The binder covered a surface built from the target's N-terminal loop, a nonpolar patch on and around its strands, and the edge of a helix. The target was a bacterial AlpA family transcriptional regulator, and the binder a nanobody.

Target sequence: MTDTFLRLPKVKQRTGFGRSQIYLLIKQGKFPKQIHIGPNSVAWLDSEVSEWMKERIRLSRNNDTLGQG

Starting nanobody: ELQLVESGGGLVQAGGSLTVSCAASGFTFSNSALGWSRQAPGKERELVAAITGSGDTLYADTVKGRFTISRDNAKNTLYLQMNSLKPEDTAMYYCAKLDVRYSGQKDYWGQGTQVTVSG

All structures and binding effects were computed, and none was tested experimentally. Numbering is sequential along each chain, not by an antibody scheme, and residues are the binder's unless marked as the target's.

Initially, the binding loop CDR2 lay along target T2 to F5, framework residues L47 and A60 met target I37, and CDR3 reached target Q34 and E48. Each mutant was made from, and compared with, the best design so far, called the reference.

## Mutant 1: R101Y/Y102Q

In CDR3, R101 had hydrogen-bonded to the backbone of target Q34, and Y102 had rested against target E48. Replacing both was predicted to be tolerated, without gain, so the reference stayed. Q102 kept the contact and Y101 made no lasting one, suggesting that the arginine's bond was dispensable.

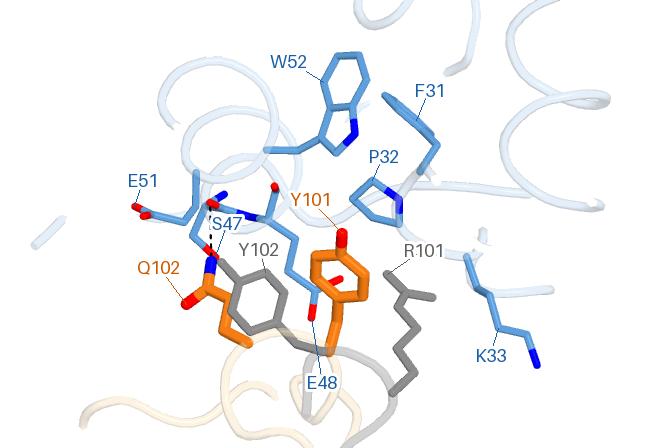
R101Y/Y102Q near target P32, K33 and E48, with old side chains gray, new ones orange and target residues blue. Here and below, any dashes link polar atoms that lie close in one sampled model; the text follows the consensus of the predictions, so the two can differ.

## Mutant 2: L58F/R101N

L58 in CDR2 had lain against target F5 and I37, while R101 bonded to target Q34. The mutant was predicted to bind far more weakly and could not be placed reliably. Since R101 had already proved replaceable, crowding by phenylalanine seemed the likelier cause.

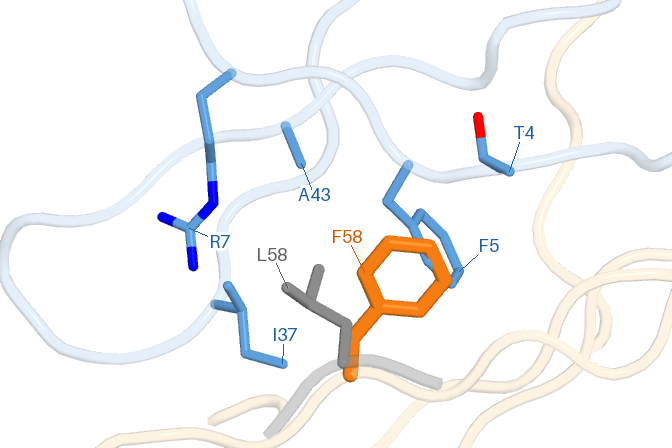
L58F overlaid on the earlier pose, near target F5, R7 and I37.

## Mutant 3: A50F/Y59I

Within CDR2, A50 had contacted target F5, and Y59 had grazed target I37. These mutations were predicted to be severely damaging. No dependable binding mode emerged, perhaps because a ring could not fit where alanine's methyl group had sat.

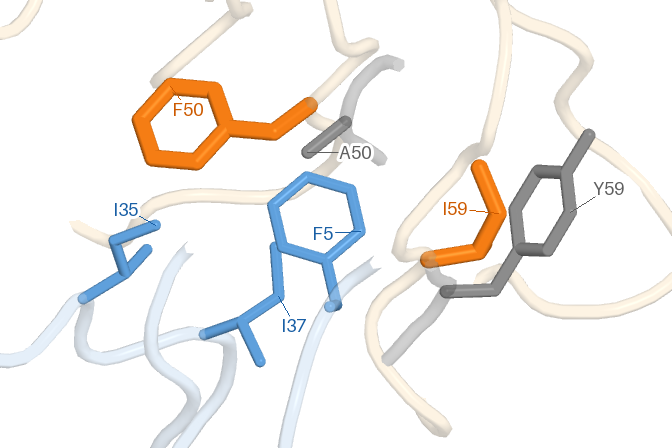
A50F/Y59I beside target F5, I35 and I37.

## Mutant 4: L58I/S103R

L58 had touched target F5 and I37, whereas S103 in CDR3 had no stable partner. Tighter binding was predicted, and this mutant became the reference. I58 kept both contacts, and R103 brushed target K33. Isoleucine may have fitted the nonpolar patch better, although neither mutation was tried alone.

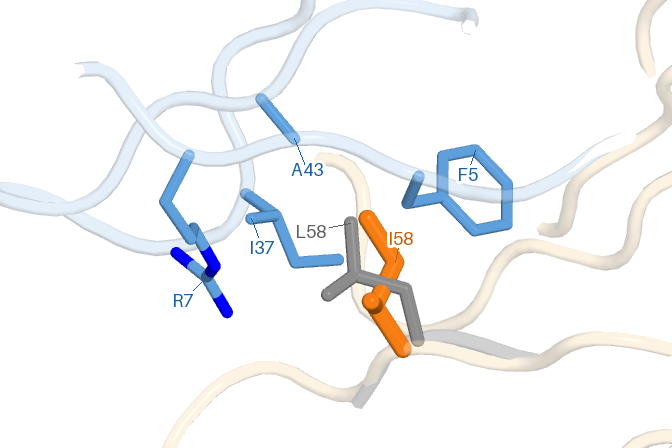
L58I beside target F5, R7 and I37.

## Mutant 5: T52W/S54N

T52 and S54 in CDR2 had each hydrogen-bonded to the backbone of target D3, together covering target T2 to F5. Their replacement was predicted to weaken binding greatly. The pose became uncertain, possibly because larger side chains held the loop away from the target backbone.

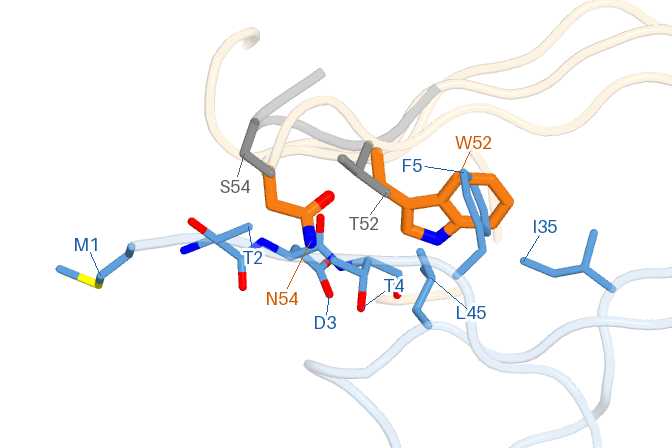
T52W/S54N overlaid on the earlier pose, along target T2 to F5.

## Mutant 6: T52V/S54T

The same two partners of target D3 received conservative replacements. This pair was also predicted to be highly damaging, and no convincing pose was found. Valine resembles threonine in shape but lacks its hydroxyl, so a lost hydrogen bond was plausible, as was crowding by the added methyl of T54.

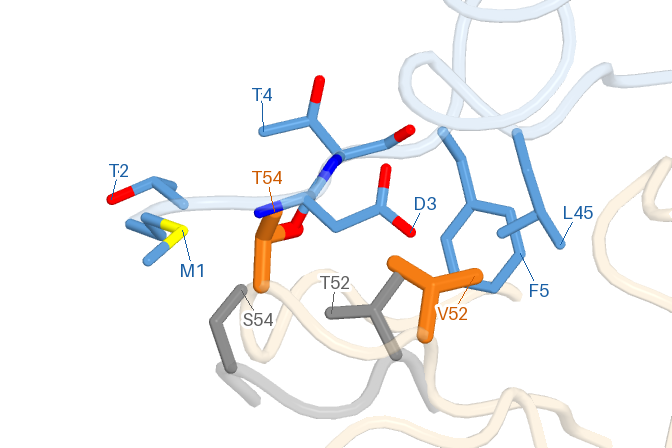
T52V/S54T superimposed on the earlier pose, near target D3, T4 and F5.

## Mutant 7: A50F/T52K/D56M/I58E

All four original CDR2 residues had contacted target F5, with D56 bonding to its backbone. Much weaker binding was predicted. The complex could not be modeled with confidence, but added bulk and charge probably suited this nonpolar site poorly.

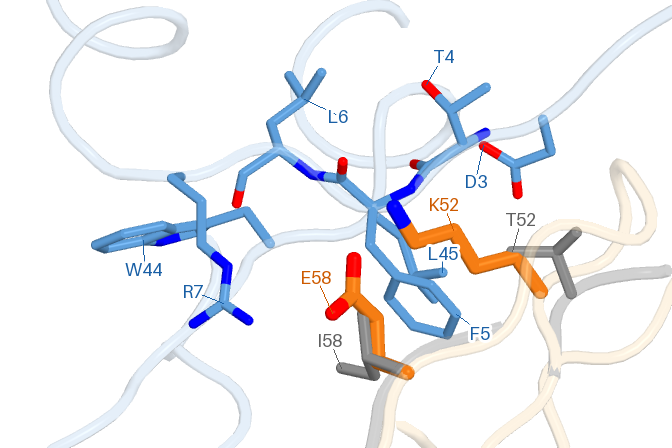
T52K and I58E overlaid on the earlier pose, near target D3, F5 and R7.

## Mutant 8: A33S/Y59L/D99K/R103W

A33 in CDR1 had touched target L45, and D99 in CDR3 had sat near the like-charged target E48. Y59 and R103 had skimmed target I37 and K33, respectively. The mutant was predicted to bind more weakly. S33 and L59 kept their contacts, K99 scarcely reached target E48, and W103 had no stable partner. Any relief of charge repulsion was apparently outweighed.

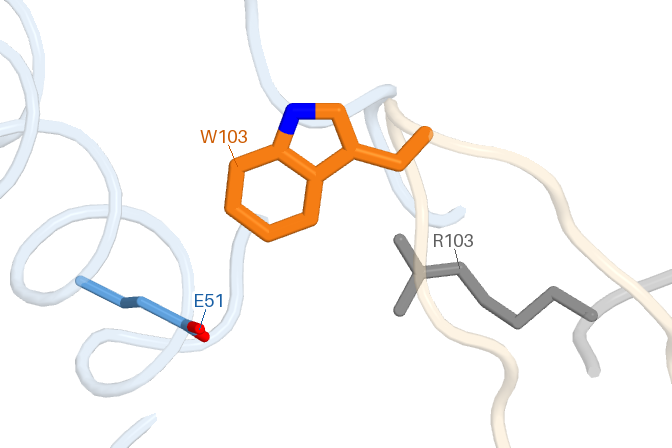
R103W near target E51, with the old binder overlaid on the new pose.

## Mutant 9: S54L/V100I

S54 had bonded to target D3, while V100 in CDR3 had touched target K33 and made a backbone hydrogen bond to target E48. The combination was predicted to be very damaging, leaving no trustworthy pose. Losing the serine hydroxyl was a possible cause, though the larger I100 may have contributed.

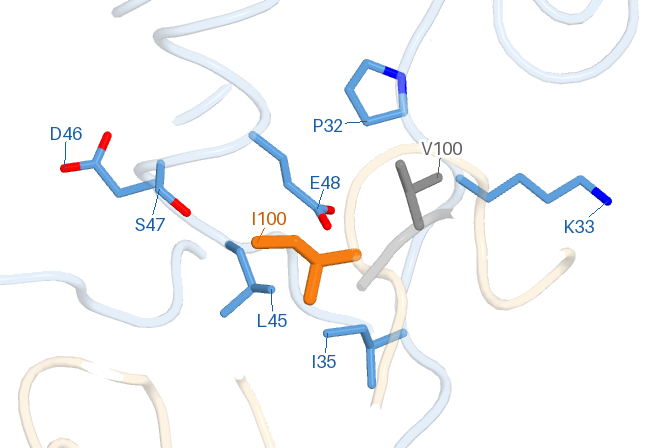
V100I overlaid on the earlier pose, near target K33, I35 and E48.

## Mutant 10: G53S/T57A/L98I/V100T

In CDR2, G53 had lacked a partner and T57 had grazed target F5. In CDR3, L98 had brushed target L45 and E48, and V100 had engaged target K33 and E48. Predicted binding was essentially unchanged, and the reference was retained. I98 and T100 both met target I35, and T100 hydrogen-bonded to target E48 and, backbone to backbone, K33. These added contacts did not explain the neutral result.

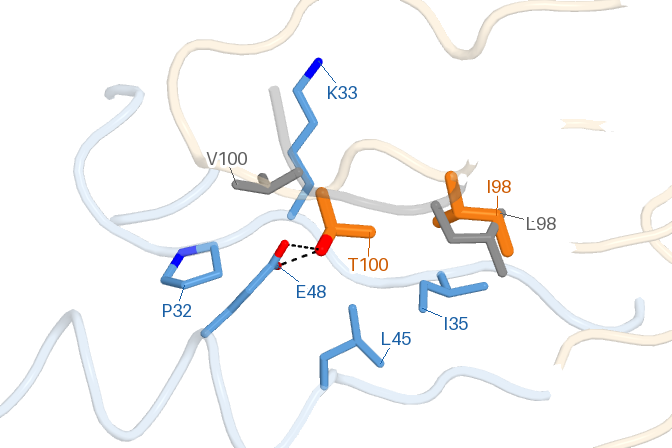
V100T and L98I beside target K33, I35 and E48.

## Mutant 11: V100S/Y102L

V100 had engaged target K33 and E48, but Y102 had no persistent contact in this reference. The mutant was predicted to bind more tightly and became the new reference. L102 settled against target P32, while S100 made no lasting contact. Leucine against the proline ring may have supplied useful nonpolar packing, though its effect was not isolated.

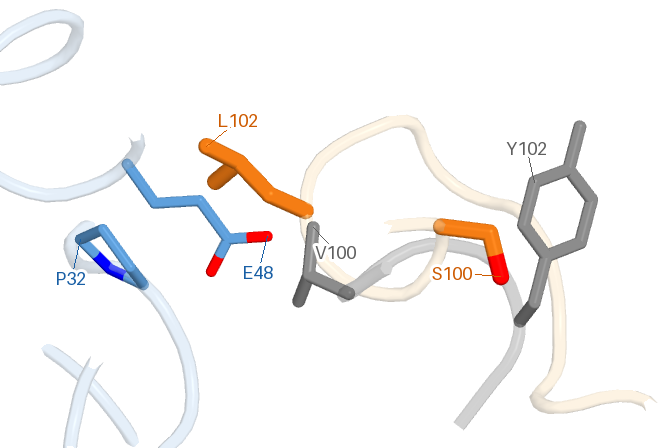
V100S/Y102L near target P32 and E48, with the old binder overlaid on the new pose.

## Mutant 12: A50G/D56R

A50 had touched target F5, and D56 had contacted target T4 and F5, bonding to the latter's backbone. The mutations were predicted to be damaging. G50 only skimmed target F5 and I37, and R56 kept only target T4. L98 now reached target F5, apparently without making up for the lost packing and hydrogen bond.

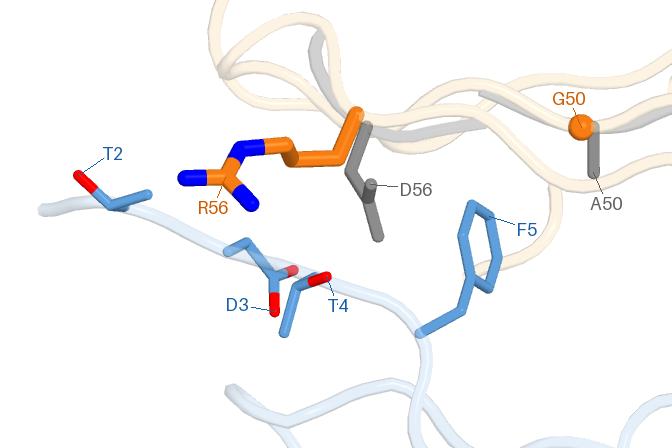
D56R and A50G near target T4 and F5.

## Mutant 13: I58H/L102N

I58 had rested on target F5 and I37, and L102 on target P32. With polar residues in their place, the nanobody was predicted to bind far more weakly. H58 kept both contacts and even bonded to the backbone of target I37, but N102 lost its partner. The new bond probably could not repay the loss of hydrophobic burial.

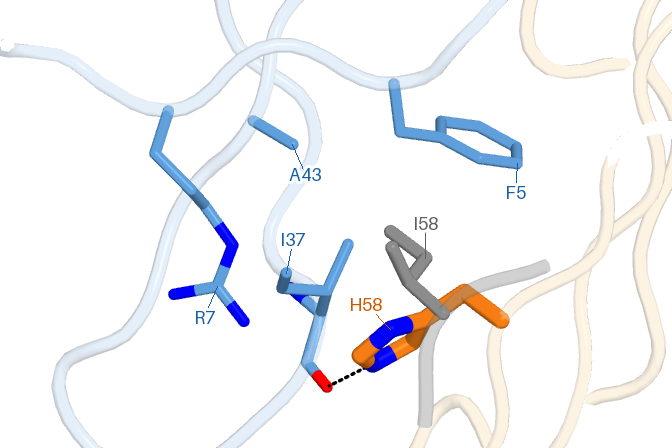
I58H beside target F5, R7 and I37.

## Mutant 14: S54G/D56T

S54 and D56 had bonded to the target backbone at D3 and F5, respectively. A large loss of binding was predicted. G54 fell out of contact, T56 bonded to target D3 instead of F5, and R103 gained a salt bridge with target E48. The original backbone bonds seemed to matter more than these replacements.

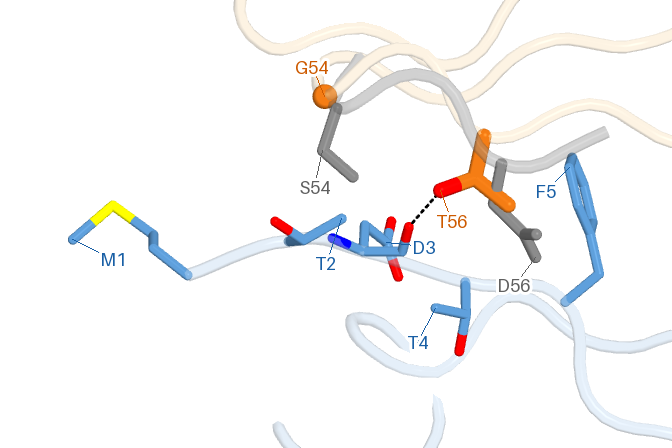
D56T and S54G along target T2 to F5.

## Mutant 15: A50S/D56N

Both A50 and D56 had contacted target F5. These modest changes were predicted to be damaging. S50 preserved its contact, but N56 bonded to the backbone of target D3 instead of F5. The carboxylate may have been the better acceptor for the original bond.

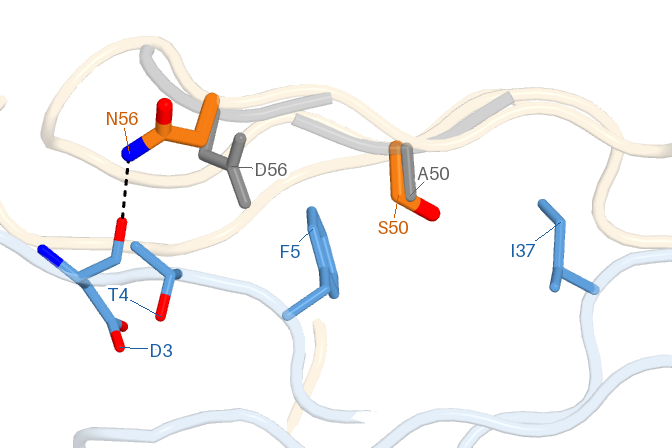
D56N and A50S near target D3, T4 and F5.

## Mutant 16: A33L/S54Y

A33 had touched target L45, and S54 had engaged target T2 and D3. Enlarging both was predicted to weaken binding sharply. L33 added target F5 and I58 reached target R7, but Y54 bonded to the backbone of target M1 instead of D3, and T52 lost target T4. Tyrosine may have disturbed the close fit of CDR2.

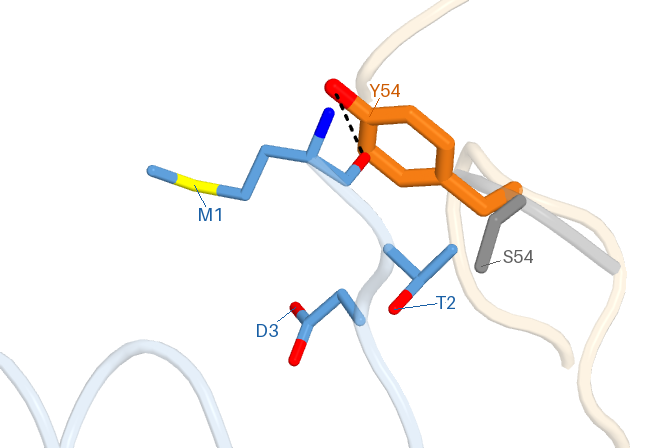
S54Y beside target M1, T2 and D3.

## Mutant 17: A33V/G53S/L98I/D99G

A33 had contacted target L45 and D99 had grazed target E48, while G53 and L98 lacked stable partners. The set was predicted to be advantageous and was carried forward. V33 spanned target F5 and L45, I98 met target I35, and neither S53 nor G99 made lasting contact. R101 gained target P32 and I35, plus a backbone hydrogen bond to target E48. Better nonpolar packing and removal of an acid near target E48 may both have helped.

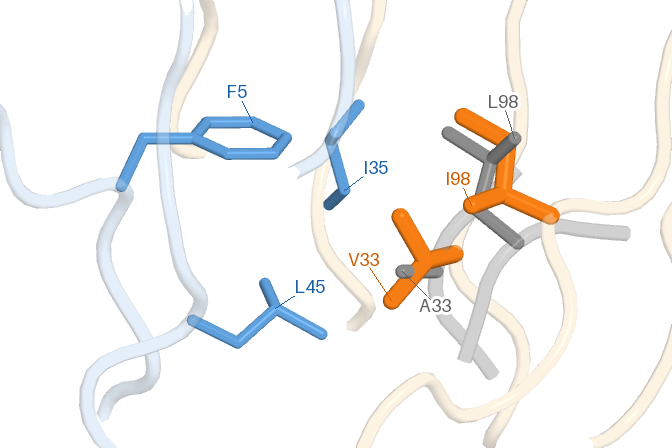
A33V and L98I beside target F5, I35 and L45.

## What the predictions favored

Mutant 17 was the best design. It carried A33V/G53S/L58I/L98I/D99G/V100S/Y102L/S103R and was predicted to bind far more tightly than the starting nanobody, with a confidently modeled interface.

Final sequence: ELQLVESGGGLVQAGGSLTVSCAASGFTFSNSVLGWSRQAPGKERELVAAITSSGDTIYADTVKGRFTISRDNAKNTLYLQMNSLKPEDTAMYYCAKIGSRLRGQKDYWGQGTQVTVSG

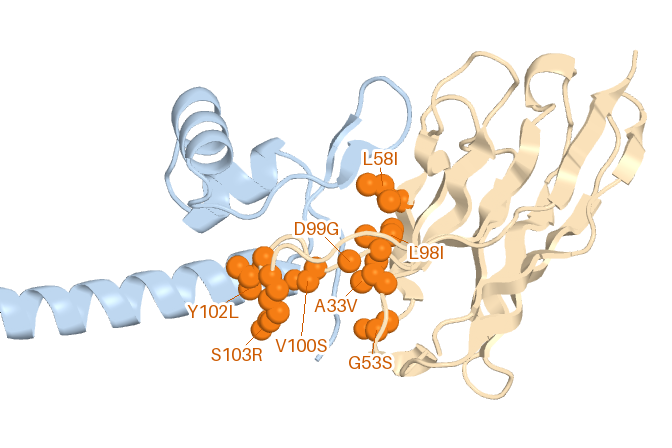
The final complex, with the target pale blue, the binder pale orange and side chains differing from the start as orange spheres.

Because mutations always came in groups, preferences at single positions remained inferences. Along the target's N-terminal backbone, the predictions favored short hydrogen-bonding side chains: T52 and S54 for target D3, and D56 for target F5. Every mutant that altered one of these was predicted to bind more weakly.

On the nonpolar patch of target F5, I35, I37 and L45, they favored aliphatic residues of fitting size: V33, A50, I58 and I98, supported by the unvaried L47 and A60. Near the helix, L102 finally lay against target P32, E48, E51 and W52, while S100, R101 and L102 hydrogen-bonded to target E48, the last two through backbone bonds.

The predictions argued against rings or charges at positions 50 and 58, and against trading the bonds between CDR2 and the target backbone for other contacts. They favored keeping those bonds while refining the nonpolar packing beside them.